Side-chain swaps in a minibinder against an IrrE N-terminal-like domain-containing protein

Target, an IrrE N-terminal-like domain-containing protein from Lactobacillaceae (possibly a single domain of it): MQEIINSLFNYAFDHDIQVTYTDKLLAKTRSFADIPTRSIVINANEPNQRRLPLIIAHEISHVLQCDINDAKLNFSTALKPHYEQKANVNAIDLLIPFYVEEKELYQINVDEFMELFAIPSSWRDICITEMQKTNIS

Starting minibinder, 83 residues: MSIIEFLFSILDRLIEIDEKNPSPALEALIDKTMDAIALAAEDNGVERDENGKVVIREADDKPDEKVKKLAEEVKEEFEKILQ

Structure prediction before any mutation:
Amino acid sequence: MQEIINSLFNYAFDHDIQVTYTDKLLAKTRSFADIPTRSIVINANEPNQRRLPLIIAHEISHVLQCDINDAKLNFSTALKPHYEQKANVNAIDLLIPFYVEEKELYQINVDEFMELFAIPSSWRDICITEMQKTNIS
Amino acid sequence: MSIIEFLFSILDRLIEIDEKNPSPALEALIDKTMDAIALAAEDNGVERDENGKVVIREADDKPDEKVKKLAEEVKEEFEKILQ
């Protein structure tokens, strides 16, 4: 788990994204991306710690997908389903390599992937689609 | 309490208020608070050391003057909302 989190932080650094990882927020406070500064703030008090890689990947994806004209979309981006869906897809794409690493094709199971990262069950079709695109097999 | 910890506490309260009674002015203050947190994070951020290892940087005692000013603006605007 921590190795995956560190790899996502390194991915953010490689894309010039600043990372703050804090235990000073209430558990219910969502992690967020700040587009103007190209930074993410990750709430370490997440009630479901297995979901942290998805949360980090999601916030990274917001920074990568928003152009400079969307600077006012920090909080409101979470309120626009179109941007949320794009960030969700890209976040899944970022996580898949960590699951499929060291696995043969017959060992890959979408429900196992989703359970590993506590991915919401409603995202199953996204996971299937993105796993097929990444592996092609 | 450091400036970034103060800003975190303000953010928690603003989001609670916005969930009950959302408004454009409140959401603008949330965005401003998030910007202030991001600017303050240079003193409390995750970094990559010379070997590429991820390290978490502890808070610094010397906040930037720009960060101090922004935190005061956030505080003043927050207090107006509480009236």
């Amino acid at each position: 788990m921590q190795e995956i989190i560190n790899s996502l932080f390194n991915y953010a650094f490689d894309h010039d994204i600043q990372v703050t990882y804090t235990d000073k927020l209430l558990a219910k406070t969502r992690s967020f991306a700040d587009i103007p500064t190209r930074s993410i703030v990750i709430n370490a008090n997440e009630p479901n710690q297995r979901r942290l890689p998805l949360i980090i990947a999601h916030e990274i994806s917001h920074v990568l997908q928003c152009d400079i004209n969307d600077a006012k979309l920090n909080f409101s981006t979470a309120l626009k389903p179109h941007y949320e869906q794009k960030a969700n897809v890209n976040a899944i794409d970022l996580l898949i390599p960590f699951y499929v690493e060291e696995k043969e094709l017959y060992q890959i199971n979408v429900d196992e992937f989703m359970e590993l990262f506590a991915i919401p069950s409603s995202w199953r079709d996204i996971c299937i689609t993105e796993m097929q695109k990444t592996n092609i097999s | 309490m450091s400036i970034i910890e103060f800003l975190f506490s303000i953010l928690d309260r603003l989001i609670e208020i916005d969930e009950k009674n959302p408004s454009p002015a409140l959401e603008a203050l949330i965005d401003k608070t998030m910007d202030a947190i991001a600017l303050a994070a240079e003193d409390n951020g995750v970094e990559r050391d010379e070997n590429g290892k991820v390290v978490i940087r502890e808070a610094d005692d010397k906040p930037d003057e720009k960060v101090k000013k922004l935190a005061e603006e956030v505080k003043e605007e927050f207090e107006k909302i509480l009236q």

The site spans a helical face of the target bearing F9 and F13, strands bearing V19 and F32, and a loop that includes K24, L25, L26, K28 and T29. The binder sets helix 1 against the loop, helix 2 over target F32, and two strands near target F9 and F13. All structures and binding effects here are computational predictions, and none was measured experimentally.

Each candidate is compared with the parent sequence, the best design up to that point. Residues belong to the binder unless marked as the target's.

Candidate 1 carries E5D and A59I. E5, in helix 1, rests against target K24, while loop residue A59 has no stable contact. Binding-wise, the variant is predicted to be improved, and it becomes the parent sequence. D5 stays against target K24 and I59 grazes target T20, small differences that do not explain the gain.

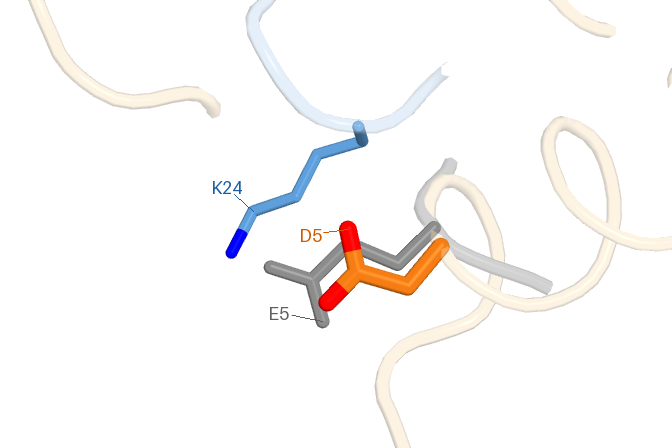
E5D beside target K24, with the old side chain in gray, the new one in orange and the target residue in blue. In every panel, a dashed line is a polar contact in that particular model; only those that persist from model to model count as bonds in the text.

Candidate 2 carries I15V and V54I. I15, in helix 1, has no regular partner, and V54, in strand 2, lies on target N6 and F9. According to the prediction, this variant binds better than the parent sequence, and both swaps are kept. V15 brushes target T29, while I54 extends its reach to target N10 and F13. L11 also gains packing with target T29, and R48 a hydrogen bond to target N10. Fuller coverage of the target helix may help, though neither swap is tested alone.

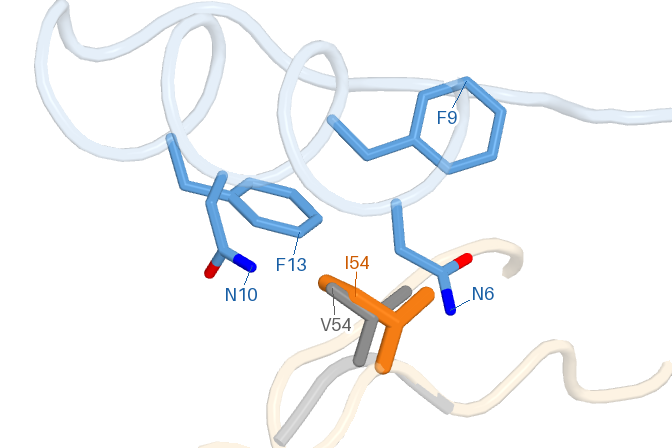
V54I with target N6, F9, N10 and F13.

Candidate 3 carries E19W and I37M. E19, in helix 1, forms a salt bridge with target K28, and I37, in helix 2, sits on target F32. The binder is now expected to bind far less readily, so the swaps are dropped. M37 still meets target F32, but W19 finds no lasting partner. The binder shifts, and F8 leaves target T22, K24 and L25. Losing the charge pair may loosen helix 1, although methionine could also disturb the fit.

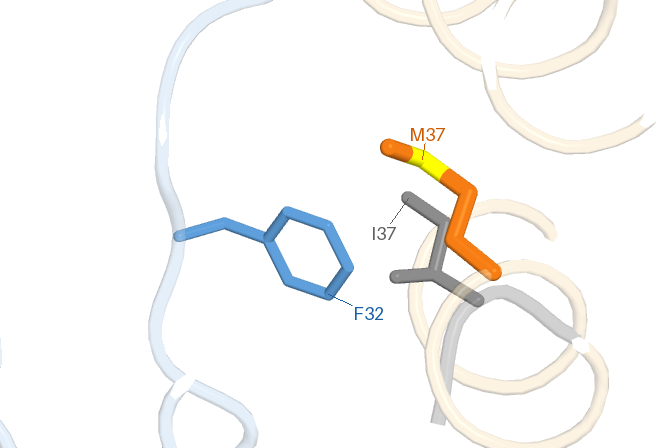
I37M with target F32, the old binder superimposed on the new pose.

Candidate 4 carries F8L and E47R. F8, in helix 1, nestles among target T22, K24 and L25, while E47, in strand 1, skims target F13. Assessed against the target, the variant shows a large loss in computed affinity and is discarded. L8 contacts target L25 and F32 but no longer T22 or K24, and R47 remains peripheral. Leucine probably cannot fill the space that the aromatic ring occupies.

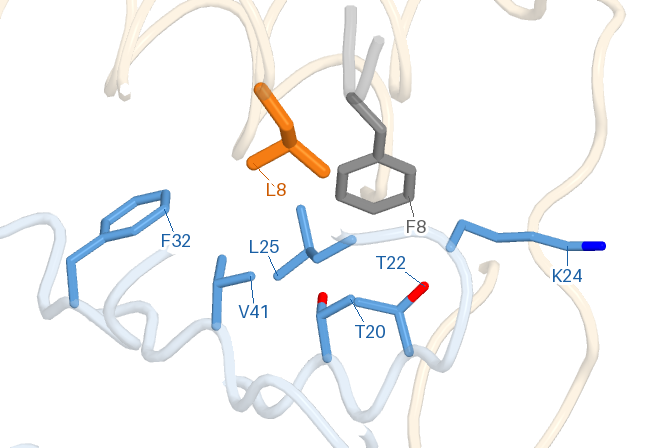
F8L with target T20, T22, K24, L25, F32 and V41.

Candidate 5 carries V15T and M34R. V15 lightly touches target T29, and M34, in helix 2, lies on target F32. Predicted affinity is similar to that of the parent sequence, which is retained. T15 grazes target K28 and T29. R34 keeps the contact with target F32 but brings a positive charge near target R30. Its long aliphatic stem may stand in for methionine.

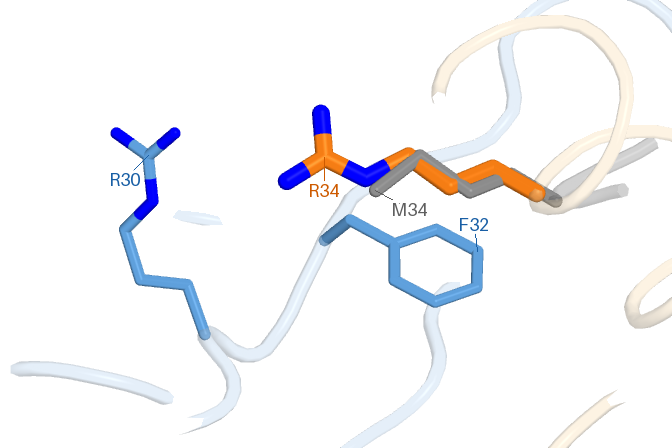
M34R with target R30 and F32.

Candidate 6 carries D35A and E47S. D35, in helix 2, sits near the like charge of target D34, and E47 brushes target F13. Our model estimates that the pair leaves binding about the same, and it is not adopted. Both new side chains touch those partners only faintly. Any relief of repulsion may be offset elsewhere, since E16 loses its salt bridge to target K28 and A38 leaves target T37.

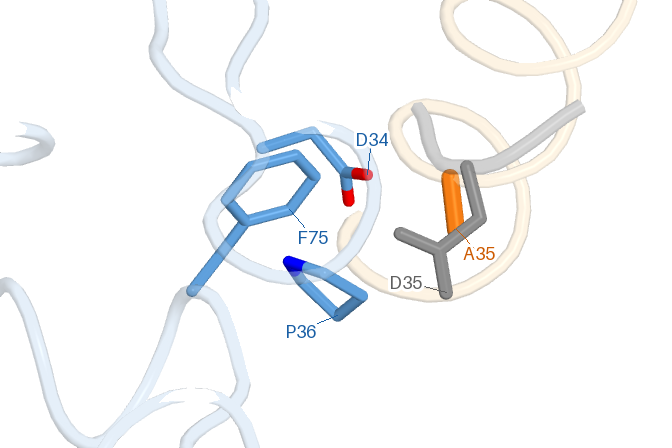
D35A with target D34, P36 and F75.

Candidate 7 carries M34R and G45L. M34 rests on target F32, and loop residue G45 just reaches target V19. In terms of predicted binding, the variant is impaired, and it is set aside. R34 again lies on target F32, and L45 meets target Q18. Because M34R is tolerated in candidate 5, G45L is the likelier cause, perhaps because the loop needs the backbone freedom of glycine.

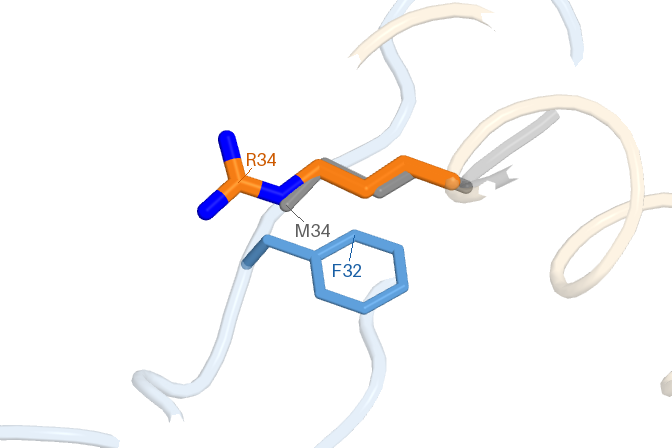
M34R with target F32.

Candidate 8 carries D5N and V46I. In the current parent sequence, D5 forms a salt bridge with target K24. V46, in strand 1, contacts target F9, F13, V19, T20 and Y21 and shares a backbone hydrogen bond with target V19. The prediction has this variant binding worse than the parent sequence, which stands. N5 only grazes target K24. I46 keeps the backbone bond but loses target T20, while I54 leaves target N10 and I56 leaves target Y21. The extra methyl group may crowd a snug site, though the lost charge is not tested separately.

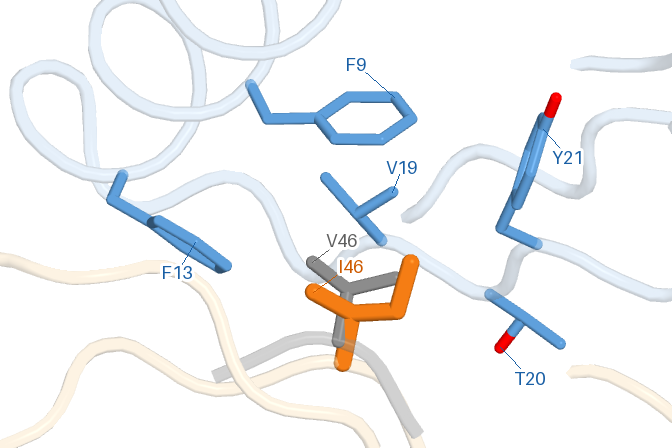
V46I with target F9, F13, V19, T20 and Y21.

Candidate 9 carries E19A and I54E. E19 pairs with target K28, and I54 covers target N6, F9, N10 and F13. The modelled binder now engages the target much less readily, and neither swap is kept. It adopts a different pose, with A19 out of steady contact and E54 on target F13 alone. Both the missing salt bridge and a carboxylate placed on an aromatic patch are plausible causes.

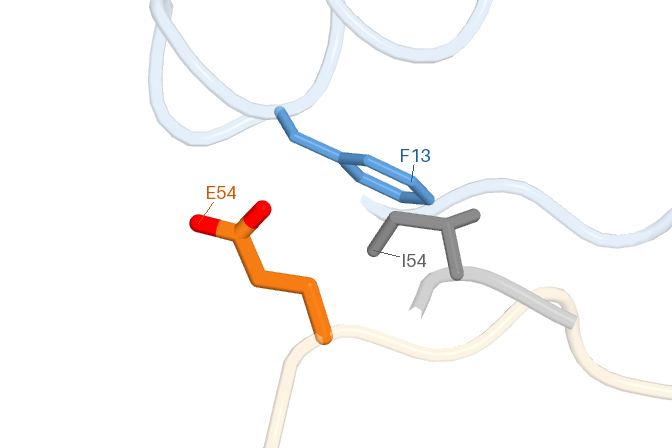
I54E with target F13, the old binder superimposed on the new pose.

Candidate 10 carries N44G and I56Y. Loop residue N44 skims target V19, and I56, in strand 2, leans on target Y21. Against the target, the variant shows a gain in computed affinity and becomes the parent sequence. G44 remains marginal, whereas Y56 packs with target F9 and Y21 and hydrogen-bonds to target Q2 and N6. Tyrosine plausibly suits this spot by offering a ring to the aromatic residues and a hydroxyl to the amides beside them, although N44G may contribute too.

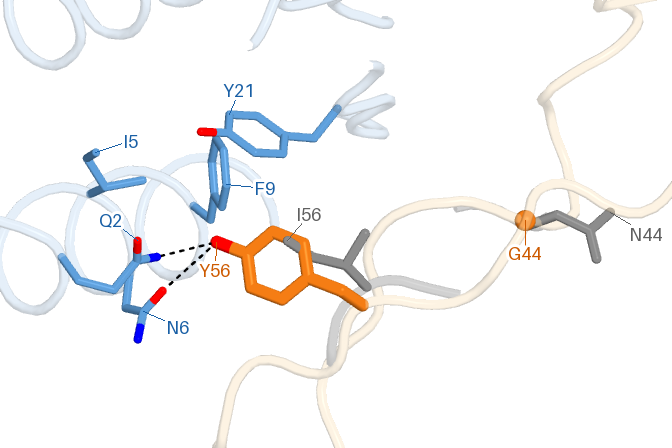
I56Y and N44G with target Q2, I5, N6, F9 and Y21.

Candidate 11 carries E16Y and E42L. E16, in helix 1, lies along target K28, and loop residue E42 brushes target Q18 and T37. Relative to the parent sequence, expected affinity is similar, and the swaps are not carried forward. Y16 has no stable contact, while L42 settles onto target Q18 and T37. The two changes may cancel, or both may matter little.

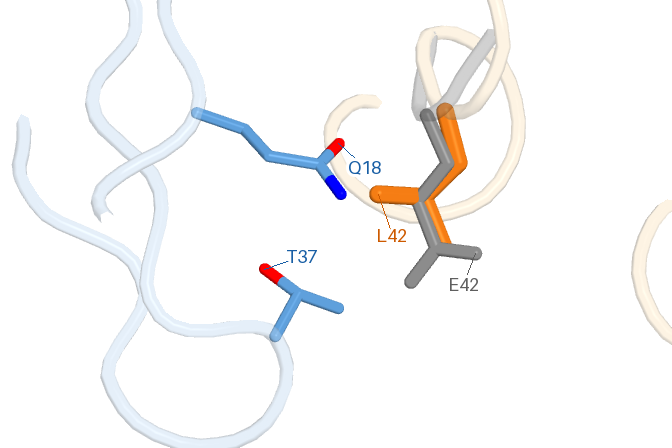
E42L with target Q18 and T37.

Candidate 12 carries D5Y and D35I. D5 now makes only slight contact with target K24, and D35 remains near target D34. Our model estimates essentially no change in binding, so the parent sequence stays. Y5 rests on target K24, and I35 grazes target D34. A41 gains a backbone hydrogen bond to target Q18 as V46 loses its own to target V19. Removing the like charge again brings no net benefit, suggesting that the repulsion is mild.

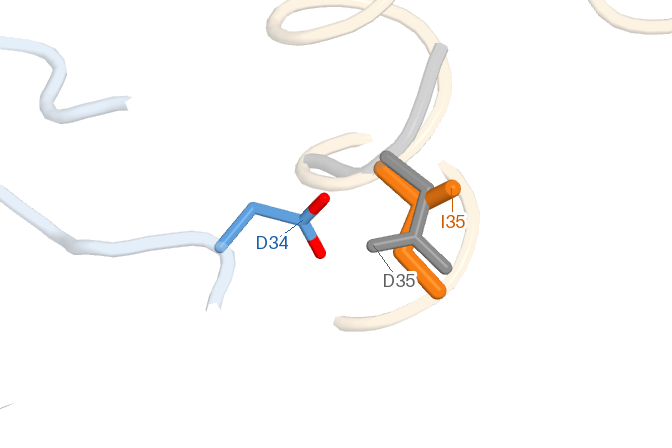
D35I with target D34.

Candidate 13 carries E42Q and I54V. E42 skims target Q18 and T37, and I54 spans target N6, F9, N10 and F13. Binding-wise, the variant is predicted to be about unchanged, and it is not adopted. Q42 touches the same residues as E42. V54 packs only against target N6, and R48 loses a hydrogen bond to target N10. These losses do not explain the neutral result, which cautions against crediting V54I alone for candidate 2.

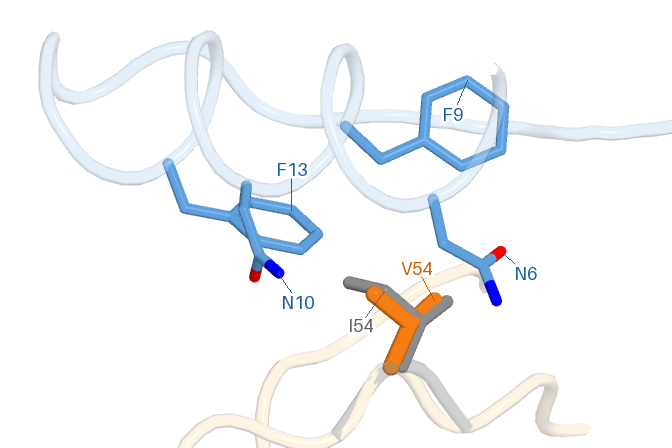
I54V with target N6, F9, N10 and F13.

Candidate 14 carries L11M and Y56G. L11, in helix 1, contacts target T29 and F32, and Y56 engages target Q2, N6, F9 and Y21. According to the prediction, the variant binds far worse than the parent sequence, and it is dropped. M11 meets target L25, F32 and F75, while G56 holds no steady contact. V46 also parts from target V19, and E19 loses its salt bridge. Removing the tyrosine probably weakens the grip of the strands, though L11M may share the cost.

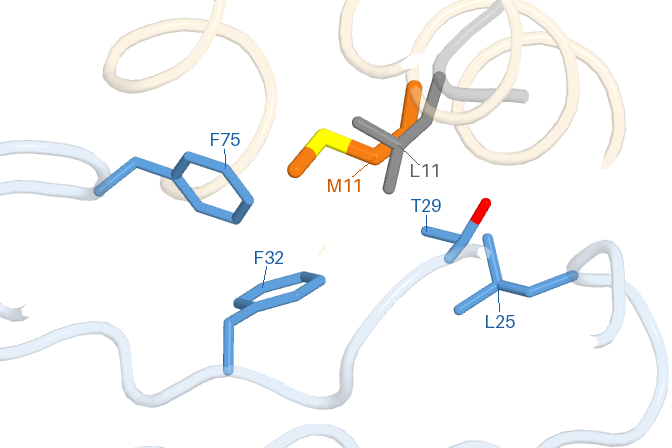
L11M with target L25, T29, F32 and F75.

Candidate 15 carries D5E and E47S. D5 and E47 lightly touch target K24 and F13, respectively. The binder is expected to bind much as before, and the parent sequence is retained. Both contacts stay faint, and backbone pairing between G44 and target Y21 replaces that between V46 and target V19. Restoring E5 at no evident cost suggests that E5D alone may not account for candidate 1.

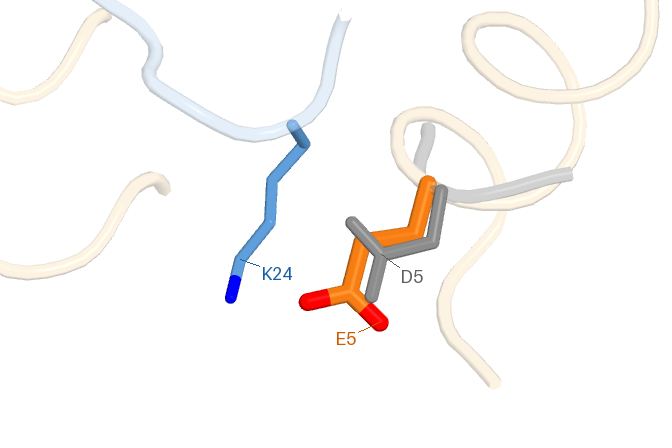
D5E with target K24.

Candidate 16 carries D12A and E47D. D12, in helix 1, lies against target L25 and L26 and hydrogen-bonds to target T29 and the backbone of target L26, while E47 grazes target F13. The variant shows a large loss in computed affinity for the target and is discarded. D47 stays peripheral, but A12 has no stable partner, and the binder shifts, taking F8 off target T22 and K24. The carboxylate of D12 likely fixes helix 1 to the target loop through bonds that alanine cannot make.

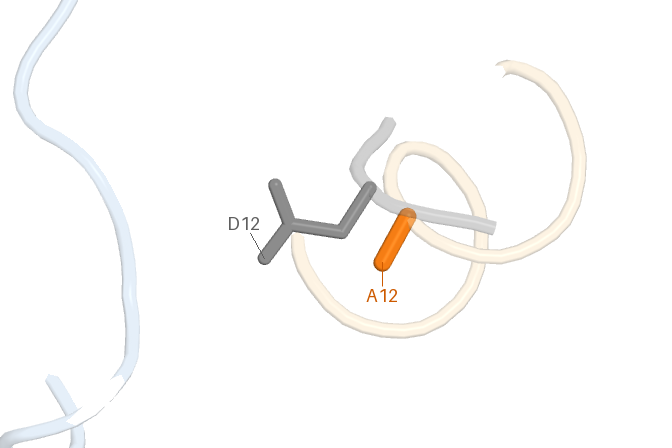
D12A, with the old binder superimposed on the new pose and no target residue close enough to be drawn.

Candidate 17 carries F8Q and Y56F. F8 sits among target T22, K24 and L25, and Y56 contacts target Q2, N6, F9 and Y21. Predicted affinity is far lower than that of the parent sequence, which stands. The binder cannot be placed reliably, so no new contacts can be assigned. Chemically, glutamine replaces a hydrophobic ring with a polar group, and phenylalanine lacks the hydrogen-bonding hydroxyl of tyrosine. Either could contribute.

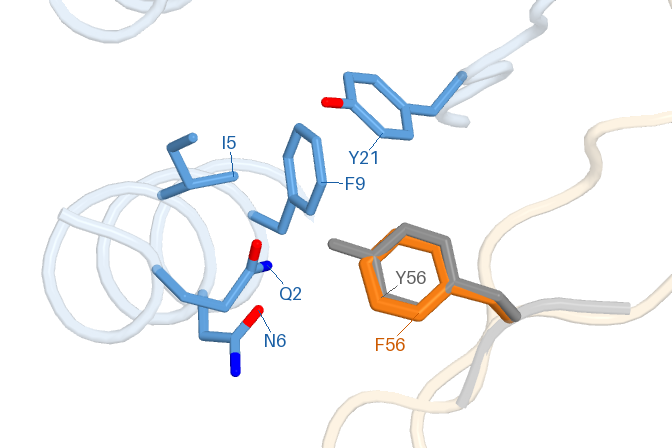
Y56F with target Q2, I5, N6, F9 and Y21.

Candidate 18 carries E19Q and A41Y. E19 pairs with target K28, and A41, in helix 2, sits against target T20. Our model estimates that the swaps greatly diminish binding, and they are not kept. Q19 has no lasting contact, Y41 remains on target T20, and L11 leaves target T29. Glutamine preserves size but not charge, which points again to the salt bridge, although tyrosine may also be too bulky for an alanine site.

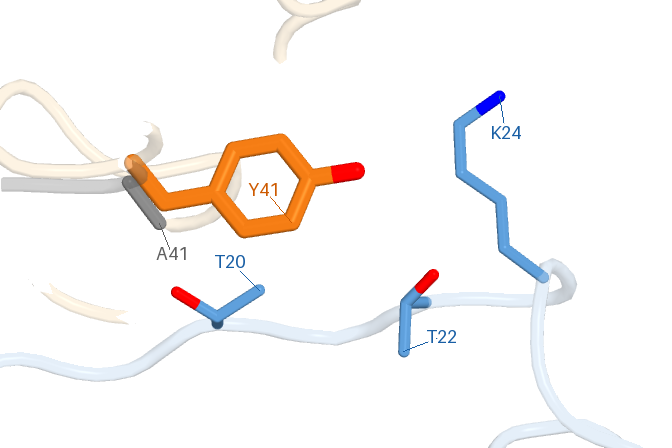
A41Y with target T20, T22 and K24.

The best design overall is candidate 10, which differs from the start by E5D, I15V, N44G, V54I, I56Y and A59I. It is predicted to bind far better than the starting minibinder, and its interface is modelled with confidence.

Final sequence: MSIIDFLFSILDRLVEIDEKNPSPALEALIDKTMDAIALAAEDGGVERDENGKIVYREIDDKPDEKVKKLAEEVKEEFEKILQ

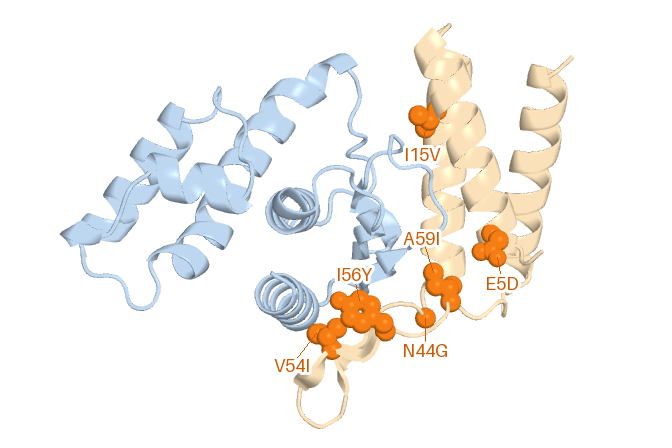
The whole final complex, with the target in pale blue, the binder in pale orange and the side chains that differ from the start as orange spheres.

Along the target loop, the predictions favor an aromatic ring at binder position 8, a hydrogen-bonding aspartate at 12 and a glutamate at 19 facing target K28. Every candidate that replaces one of these fares far worse, though always with a second swap present. L11, M34 and I37 supply hydrophobic packing over target F32, with arginine apparently tolerated at 34.

On the aromatic patch of target F9, F13 and Y21, the predictions favor a compact valine at 46, isoleucine or valine at 54, and a tyrosine at 56 that also reaches target Q2 and N6. R48, never varied, borders the patch with a salt bridge to target D14. Positions 5, 16, 35, 42 and 47 accept some swaps with little predicted effect. The changes to avoid appear to be removing the ring at 8 or 56, neutralizing 12 or 19, placing an acid at 54, and adding bulk at 41, 45 or 46.